The target is a pentapeptide repeat-containing protein from Cyanophyceae.

Target sequence: MNAEELLARYAAGERHFEAVNLARVSLAGANLSGINLDRANLVEANLSRANLSGASFQEANLARVNLTEADLSRAFMLKANLTESQLSSARLVGAVLVEANMSHAFLFEANLEDAKLTDALLVGAVLPDGTEQQSAKFP

Starting binder sequence: MRKIDVLRERVDELEDHGVAWGALEYIIEKDASDELVEILADAYMENSDDPEGVAIMREIIDEWRAA

Predicted starting complex, target first:
């Protein structure tokens, strides 16, 4: 599936896009609030500045995704793969990141207020304050 | 009878509510602690824009809490 097809179907009211392949697509600045992308392949996609509030990425592959300045408030990211992702200045307020793999993610200035980080993996991640996490799991 | 068996018996009531269904399947698969069940269920009910899924989840969790 390409970006043009996704955006057209979303504009038509579709919200269920589980397991779709969107690897390397550009969706920068897109409004995709509430979209269900559970188990989707988004490896190396560009979602910078996208509105993804309330979106679902449960078990999605978001490795090396660009989410710079994206709105992920209240997103469901249970068991998502966010390895090496770009999350600087992302809004993650209230996001569910339980068991998410954020190893080596770049979270500089991200807002993690009220995020649920139980068992998330953060080894090598750059935290919102710019320090690097050495522990395998967020305390 | 274990509390988590309430969730096992009722999870399929959420089969048309994929986000909620996925959260409960994870809880069941992990044999999650009561604390983790509370965290995930409460987060789903607070964050979701699916009122039917929220209503079903609430009924299931209320029974689970009472067990």
């Amino acid at each position: 599936m390409n970006a043009e097809e996704l955006l057209a179907r979303y504009a038509a009211g579709e919200r269920h896009f589980e397991a779709v392949n969107l690897a390397r697509v550009s969706l920068a600045g897109a409004n995709l609030s509430g979209i269900n992308l559970d188990r989707a392949n988004l490896v190396e996609a560009n979602l910078s500045r996208a509105n993804l509030s309330g979106a679902s990425f449960q078990e999605a592959n978001l490795a090396r995704v660009n989410l710079t300045e994206a709105d992920l408030s209240r997103a469901f990211m249970l068991k998502a793969n966010l390895t090496e992702s770009q999350l600087s200045s992302a809004r993650l307020v209230g996001a569910v990141l339980v068991e998410a793999n954020m190893s080596h993610a770049f979270l500089f200035e991200a807002n993690l207020e009220d995020a649920k980080l139980t068992d998330a993996l953060l080894v090598g991640a750059v935290l919102p304050d710019g320090t690097e996490q050495q522990s395998a799991k967020f305390p | 009878m274990r509390k988590i068996d309430v969730l096992r018996e009722r999870v399929d009531e959420l089969e048309d509510h994929g986000v909620a269904w996925g959260a409960l399947e994870y809880i069941i698969e992990k044999d999650a602690s009561d604390e983790l069940v509370e965290i995930l269920a409460d987060a789903y009910m607070e964050n979701s824009d699916d009122p039917e899924g929220v209503a079903i989840m609430r009924e299931i969790i209320d029974e689970w809490r009472a067990a």

Every structure and every effect on binding described here is predicted by computer, not measured.

## Step 1: Three small residues

On the binder's helix 2, G18 grazes target D38 and Q58, while G22 and A23 graze target Q58 and L78. What do G18P edits of this kind do when made together, as G18->P, G22->F and A23->Q?

Prediction: The variant scores far above the starting design and becomes the incumbent. P18 rests against target H16, F22 lies across target Q58, E59 and L78, and Q23 hydrogen-bonds to target Q58. Larger side chains probably fill empty space, and replacing glycines may steady the helix, but no single edit can claim the gain.

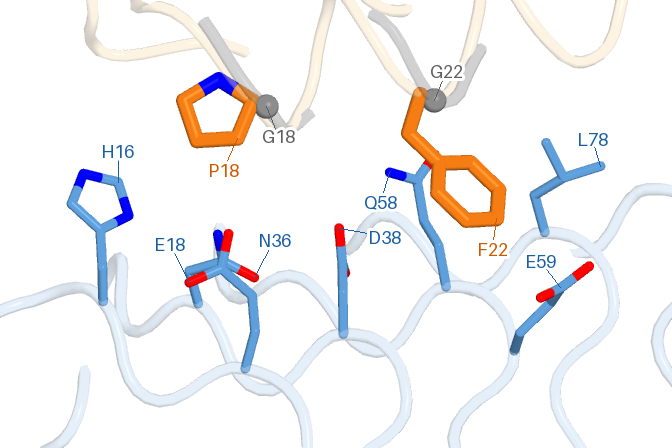
G22->F and G18->P near target H16, Q58, E59 and L78, with old side chains gray, new ones orange and target residues blue. Each close-up shows one of several predicted models, with close polar atoms joined by dashes; the discussion ignores those that don't recur across predictions.

## Step 2: Charges on helix 2

Binder P18 touches target H16, and binder Q23 hydrogen-bonds to target Q58. How do P18->E and Q23->K fare?

Prediction: They score far below the incumbent, which stays, and no reliable binding position emerges. Glutamate may be repelled by nearby target E18, and lysine cannot accept a hydrogen bond as glutamine can.

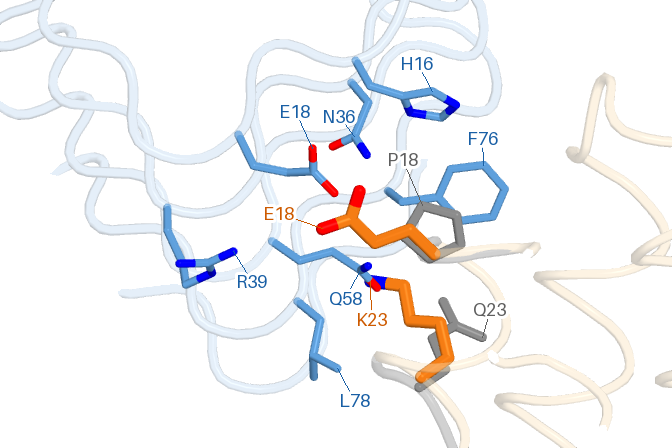
Q23->K and P18->E near target H16, E18 and Q58, overlaid on the incumbent's pose.

## Step 3: Across two helices

Binder P18 meets target H16, V19 meets target S56, Q58 and F76, and F22 covers target Q58, E59 and L78. On helix 3, N47 hydrogen-bonds to target R74 and G94. What follows from P18->N, V19->L, F22->Y and N47->E?

Prediction: The set lands far below the incumbent, with its placement uncertain. Glutamate might seem suited to target R74, but it lacks asparagine's side-chain donor for bonding to backbone carbonyls. The other edits could matter as much.

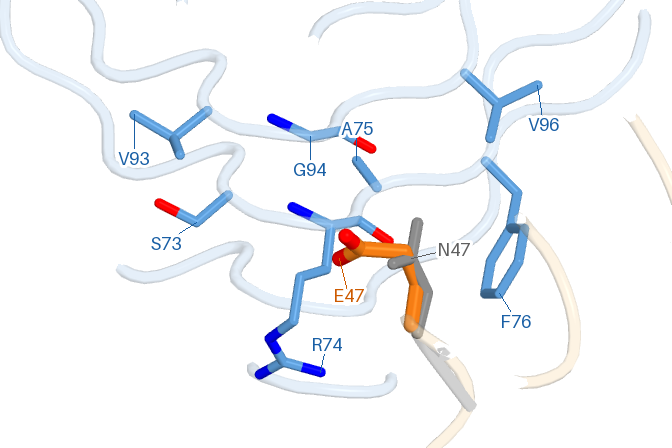
N47->E near target R74, F76 and G94, overlaid on the incumbent's pose.

## Step 4: On and off the interface

Binder V19 sits against target S56 and F76, and its backbone hydrogen-bonds to target Q58. Binder W21, M45 and W64 make no lasting contact. What about V19->I, W21->R, M45->V and W64->Y?

Prediction: This design scores above the incumbent and replaces it. I19 keeps valine's contacts and adds target N36, while the other three positions stay clear of the target. Isoleucine plausibly helps by extending the same branched shape, though the others may contribute through the fold.

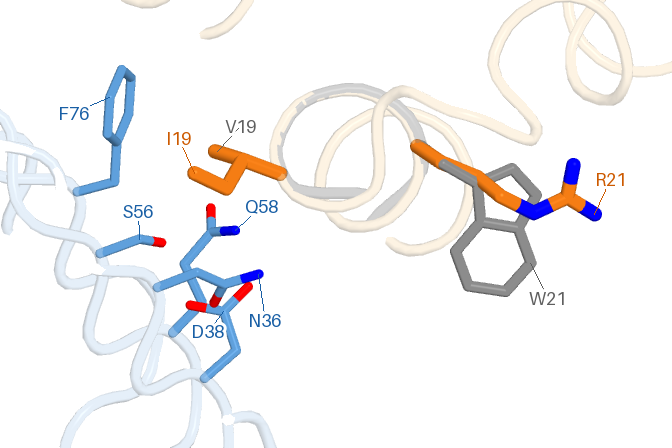
V19->I and W21->R, with target N36, S56, Q58 and F76.

## Step 5: Three smaller, one larger

Binder I19 contacts target N36, S56, Q58 and F76, and F22 lies over target L78. Binder I39 touches target K116, and N47 bonds to target R74 and G94. Where do I19->A, F22->W, I39->G and N47->S leave the design?

Prediction: Far below the incumbent, without a dependable docking arrangement. Alanine and glycine give up nonpolar surface, serine may not reach asparagine's partners, and tryptophan may be too bulky.

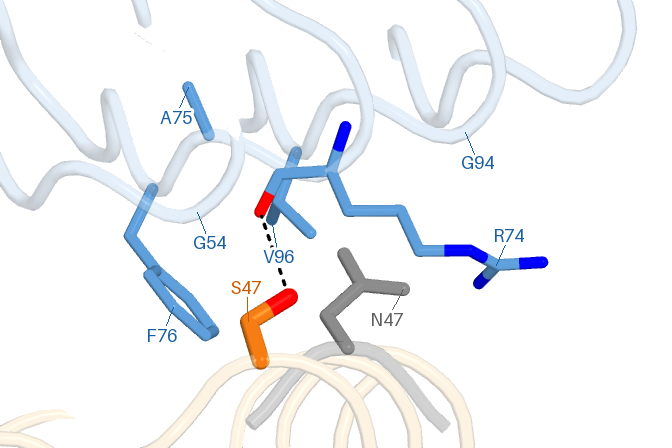
N47->S near target R74, F76 and G94.

## Step 6: Polar side chains at 19 and 22

Binder I19 and F22 both contact target Q58, and reach target F76 and L78 respectively. What is the effect of I19->H and F22->K?

Prediction: The pair scores far below the incumbent, and the fit becomes uncertain. Lysine could in principle pair with target E59, but polar groups are probably poor substitutes beside these hydrophobic residues.

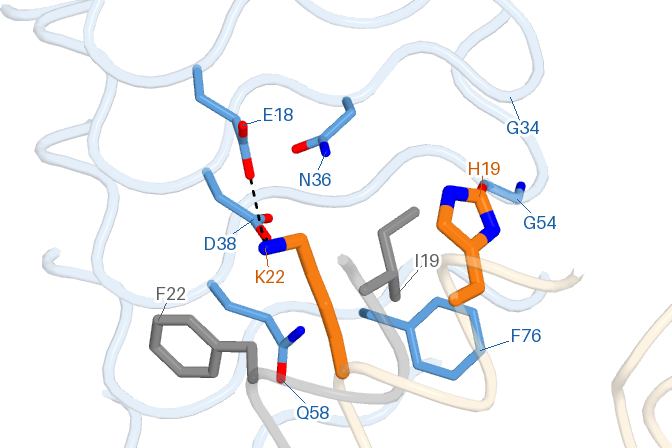
I19->H and F22->K near target N36, D38, Q58 and F76.

## Step 7: Positions 23, 36 and 40

Binder Q23 bonds to target Q58. On helix 3, L36 skims target V98 and T118, and L40 leans on target V98. How does the design take Q23->D, L36->M and L40->R?

Prediction: It drops far below the incumbent, with no trustworthy pose. Arginine brings charge to a nonpolar contact, and the shorter aspartate may miss target Q58.

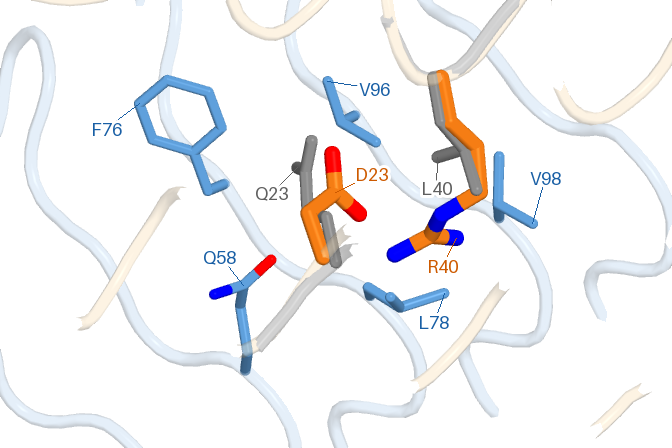
L40->R and Q23->D near target Q58, L78 and V98, overlaid on the incumbent's pose.

## Step 8: Branched chains for rings

Binder F22 spans target Q58, E59 and L78, and binder Y44 rests on target F76. What happens with F22->V and Y44->I?

Prediction: The result is far below the incumbent, and its docking is unresolved. Both replacements are hydrophobic, which suggests that the reach or flat face of at least one ring matters.

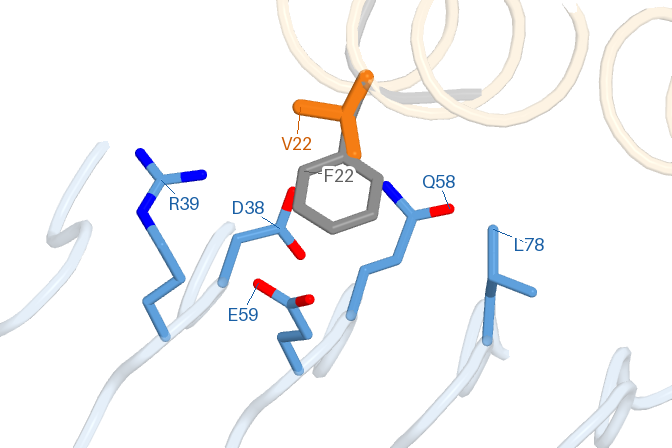
F22->V near target Q58, E59 and L78, overlaid on the incumbent's pose.

## Step 9: Glycine and arginine

Binder I19 lies against target N36, S56 and F76, a helical turn from F22 and its contacts with target E59 and L78. How do I19->G and F22->R compare?

Prediction: They score far below the incumbent, leaving the complex ill-defined. Glycine removes a side chain and can loosen the helix, while arginine may be repelled by target R39 despite the nearby E59.

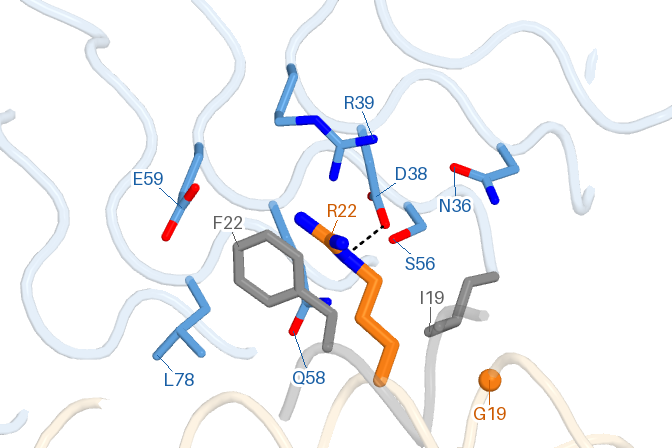
F22->R and I19->G near target R39, S56, Q58 and E59.

## Step 10: A proline and two tyrosines

Binder P18 touches target H16, and Y44 touches target F76. Binder Y26 lies along target L78 and K79 and hydrogen-bonds to target E99. What comes of P18->Q, Y26->W and Y44->P?

Prediction: No convincing pose forms, and the variant scores far below the incumbent. Proline within helix 3 probably distorts it, and tryptophan lacks the hydroxyl that likely bonds to target E99.

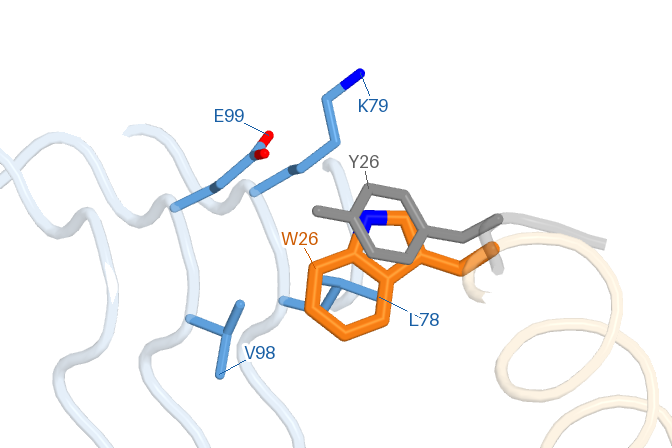
Y26->W near target L78, K79 and E99, overlaid on the incumbent's pose.

## Step 11: Two leucines and a glycine

Binder I19 contacts target N36, S56 and F76, K30 forms a salt bridge with target E99, and N47 bonds to target R74 and G94. What do I19->L, K30->L and N47->G do?

Prediction: Together they fall far below the incumbent, with the binder's position in doubt. The salt bridge and asparagine's side-chain bonds can no longer form, which may be explanation enough, whatever leucine does at 19.

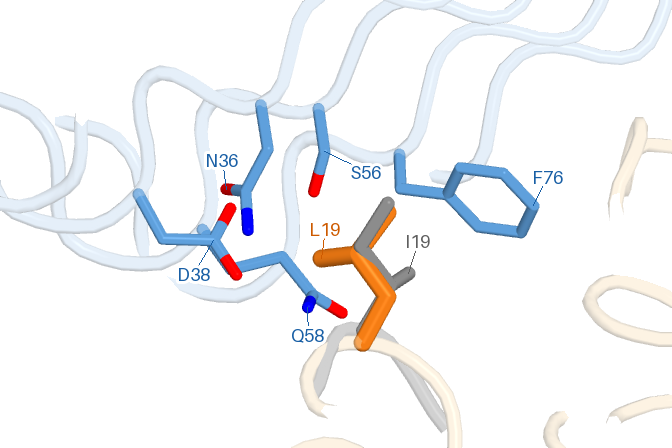
I19->L near target N36, S56 and F76, overlaid on the incumbent's pose.

## Step 12: Helix 2 and a loop

Binder P18 meets target H16, F22 covers target Q58, E59 and L78, and S48, in a loop, brushes target F76. What about P18->V, F22->S and S48->G?

Prediction: This variant scores far below the incumbent and finds no clear placement. Serine cannot cover the ring's area, but the starting design docked with glycine there, so the other edits may share responsibility.

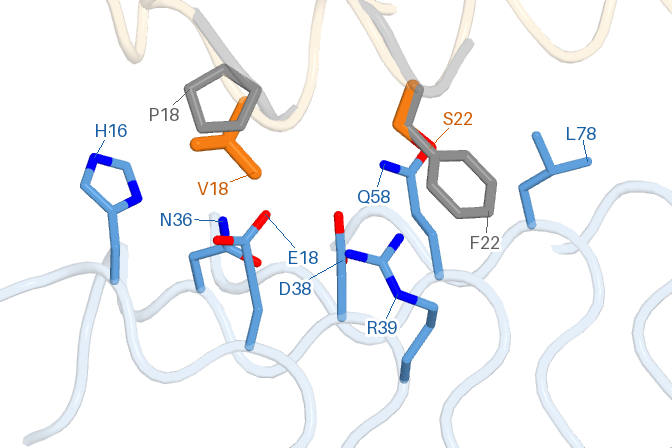
F22->S and P18->V near target H16, Q58 and L78, overlaid on the incumbent's pose.

## Step 13: Positions 22 and 43

Binder F22 presses against target Q58, E59 and L78, while A43 on helix 3 only just reaches target F76 and V96. How do F22->P and A43->M fare?

Prediction: They come in far below the incumbent, with no credible binding mode. Proline removes the aromatic ring and may kink helix 2, and methionine may need more room than alanine's site offers.

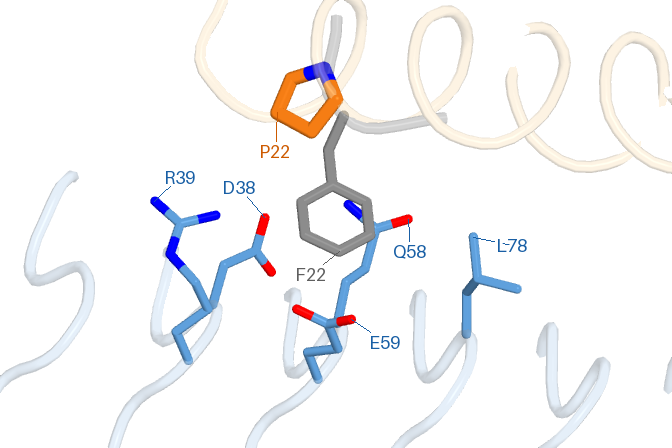
F22->P near target Q58, E59 and L78, overlaid on the incumbent's pose.

## Step 14: Away from the target

Neither binder E15, in a loop, nor I27, on helix 2, has a consistent target contact. What is the effect of E15->R and I27->L?

Prediction: The pair scores above the incumbent and takes its place. Neither new residue engages the target, but binder L40 now also touches target L78. A subtle shift in helix packing is possible, though the edited residues' own contacts do not explain the gain.

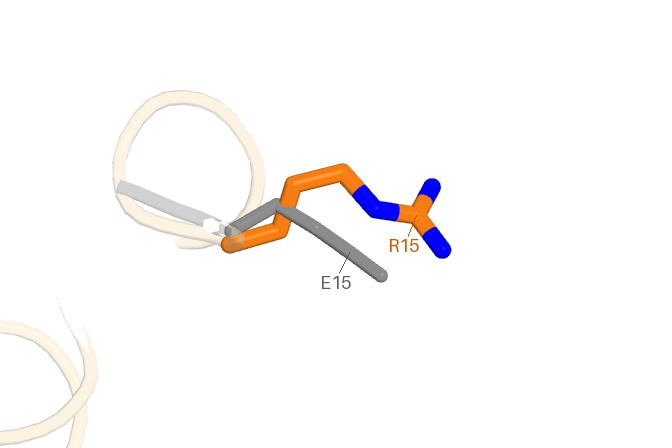
E15->R, with no target residue close enough to be drawn.

## Step 15: Two valines and an arginine

Binder I19 touches target N36, S56 and F76, L40 touches target L78 and V98, and S48 skims target F76. What follows from I19->V, L40->R and S48->V?

Prediction: The design scores far below the incumbent, and its pose is unreliable. Valine was tolerated at 19 earlier, so suspicion falls more on arginine in a hydrophobic patch, as in step 7, or on the loop edit.

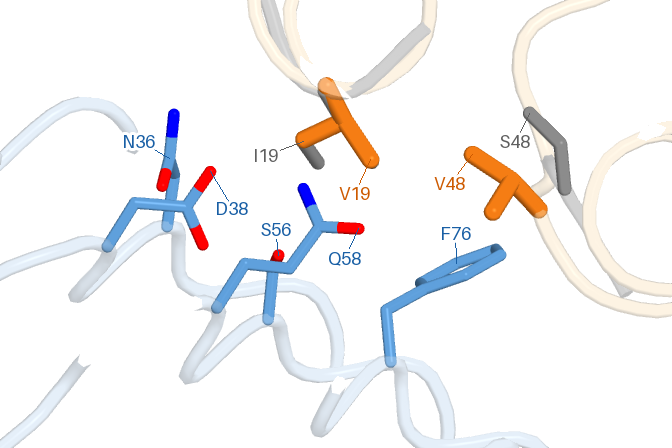
I19->V and S48->V, with target N36, S56 and F76, overlaid on the incumbent's pose.

## Step 16: Nonpolar edits on helix 3

Binder L40 rests on target L78 and V98, A43 grazes target F76 and V96, and N47 bonds to target R74 and G94. How do L40->F, A43->L and N47->V turn out?

Prediction: They score far below the incumbent, without a well-defined complex. Valine's side chain cannot hydrogen-bond, and extra bulk at 40 and 43 may push the helix away.

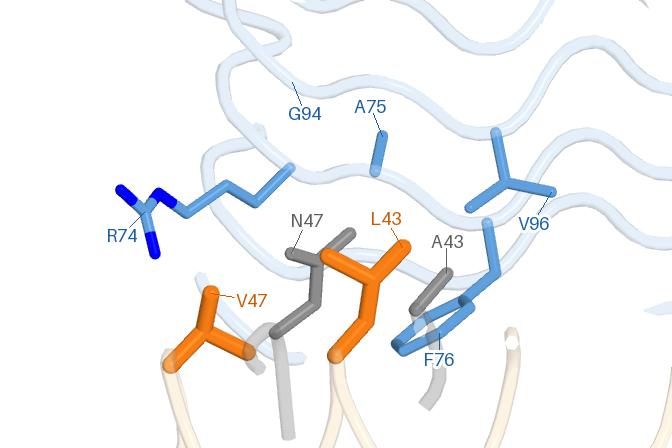
N47->V and A43->L near target R74, F76, G94 and V96.

## What the predictions favor

The best design is the incumbent from step 14, carrying the edits of steps 1, 4 and 14. It scores far above the start, with a confidently predicted interface.

Final binder sequence: MRKIDVLRERVDELRDHPIARFQLEYLIEKDASDELVEILADAYVENSDDPEGVAIMREIIDEYRAA

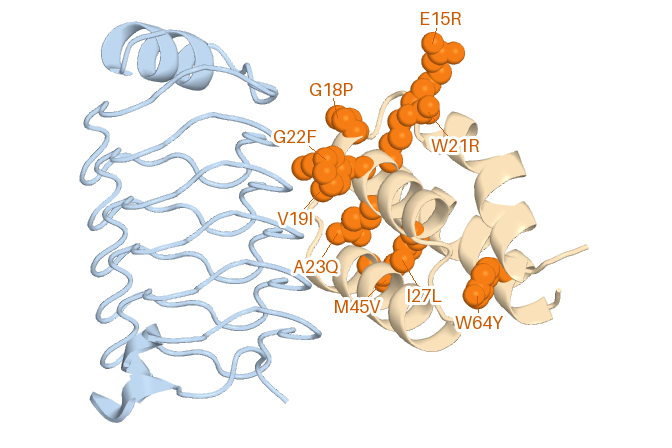
The final complex, with the target pale blue, the binder pale orange and side chains that differ from the start as orange spheres.

On binder helix 2, the predictions favor proline at 18 against target H16, isoleucine at 19 against target N36, S56 and F76, and phenylalanine at 22 across target R39, Q58, E59 and L78. Polar contacts complete this face: binder Q23 bonds to target Q58, and binder Y26 and K30 both engage target E99.

On helix 3, they favor nonpolar I39 against target K116, L40 against target L78 and V98, and aromatic Y44 against target F76. Binder N47 supplies an amide for the backbone of target R74 and G94, and binder D49 forms a salt bridge with that same arginine.

Because edits always came in groups, individual preferences remain inferences. The predictions argue against charge at 22 or 40, tiny or polar side chains at 19, added bulk at 43, proline in mid-helix and replacing N47.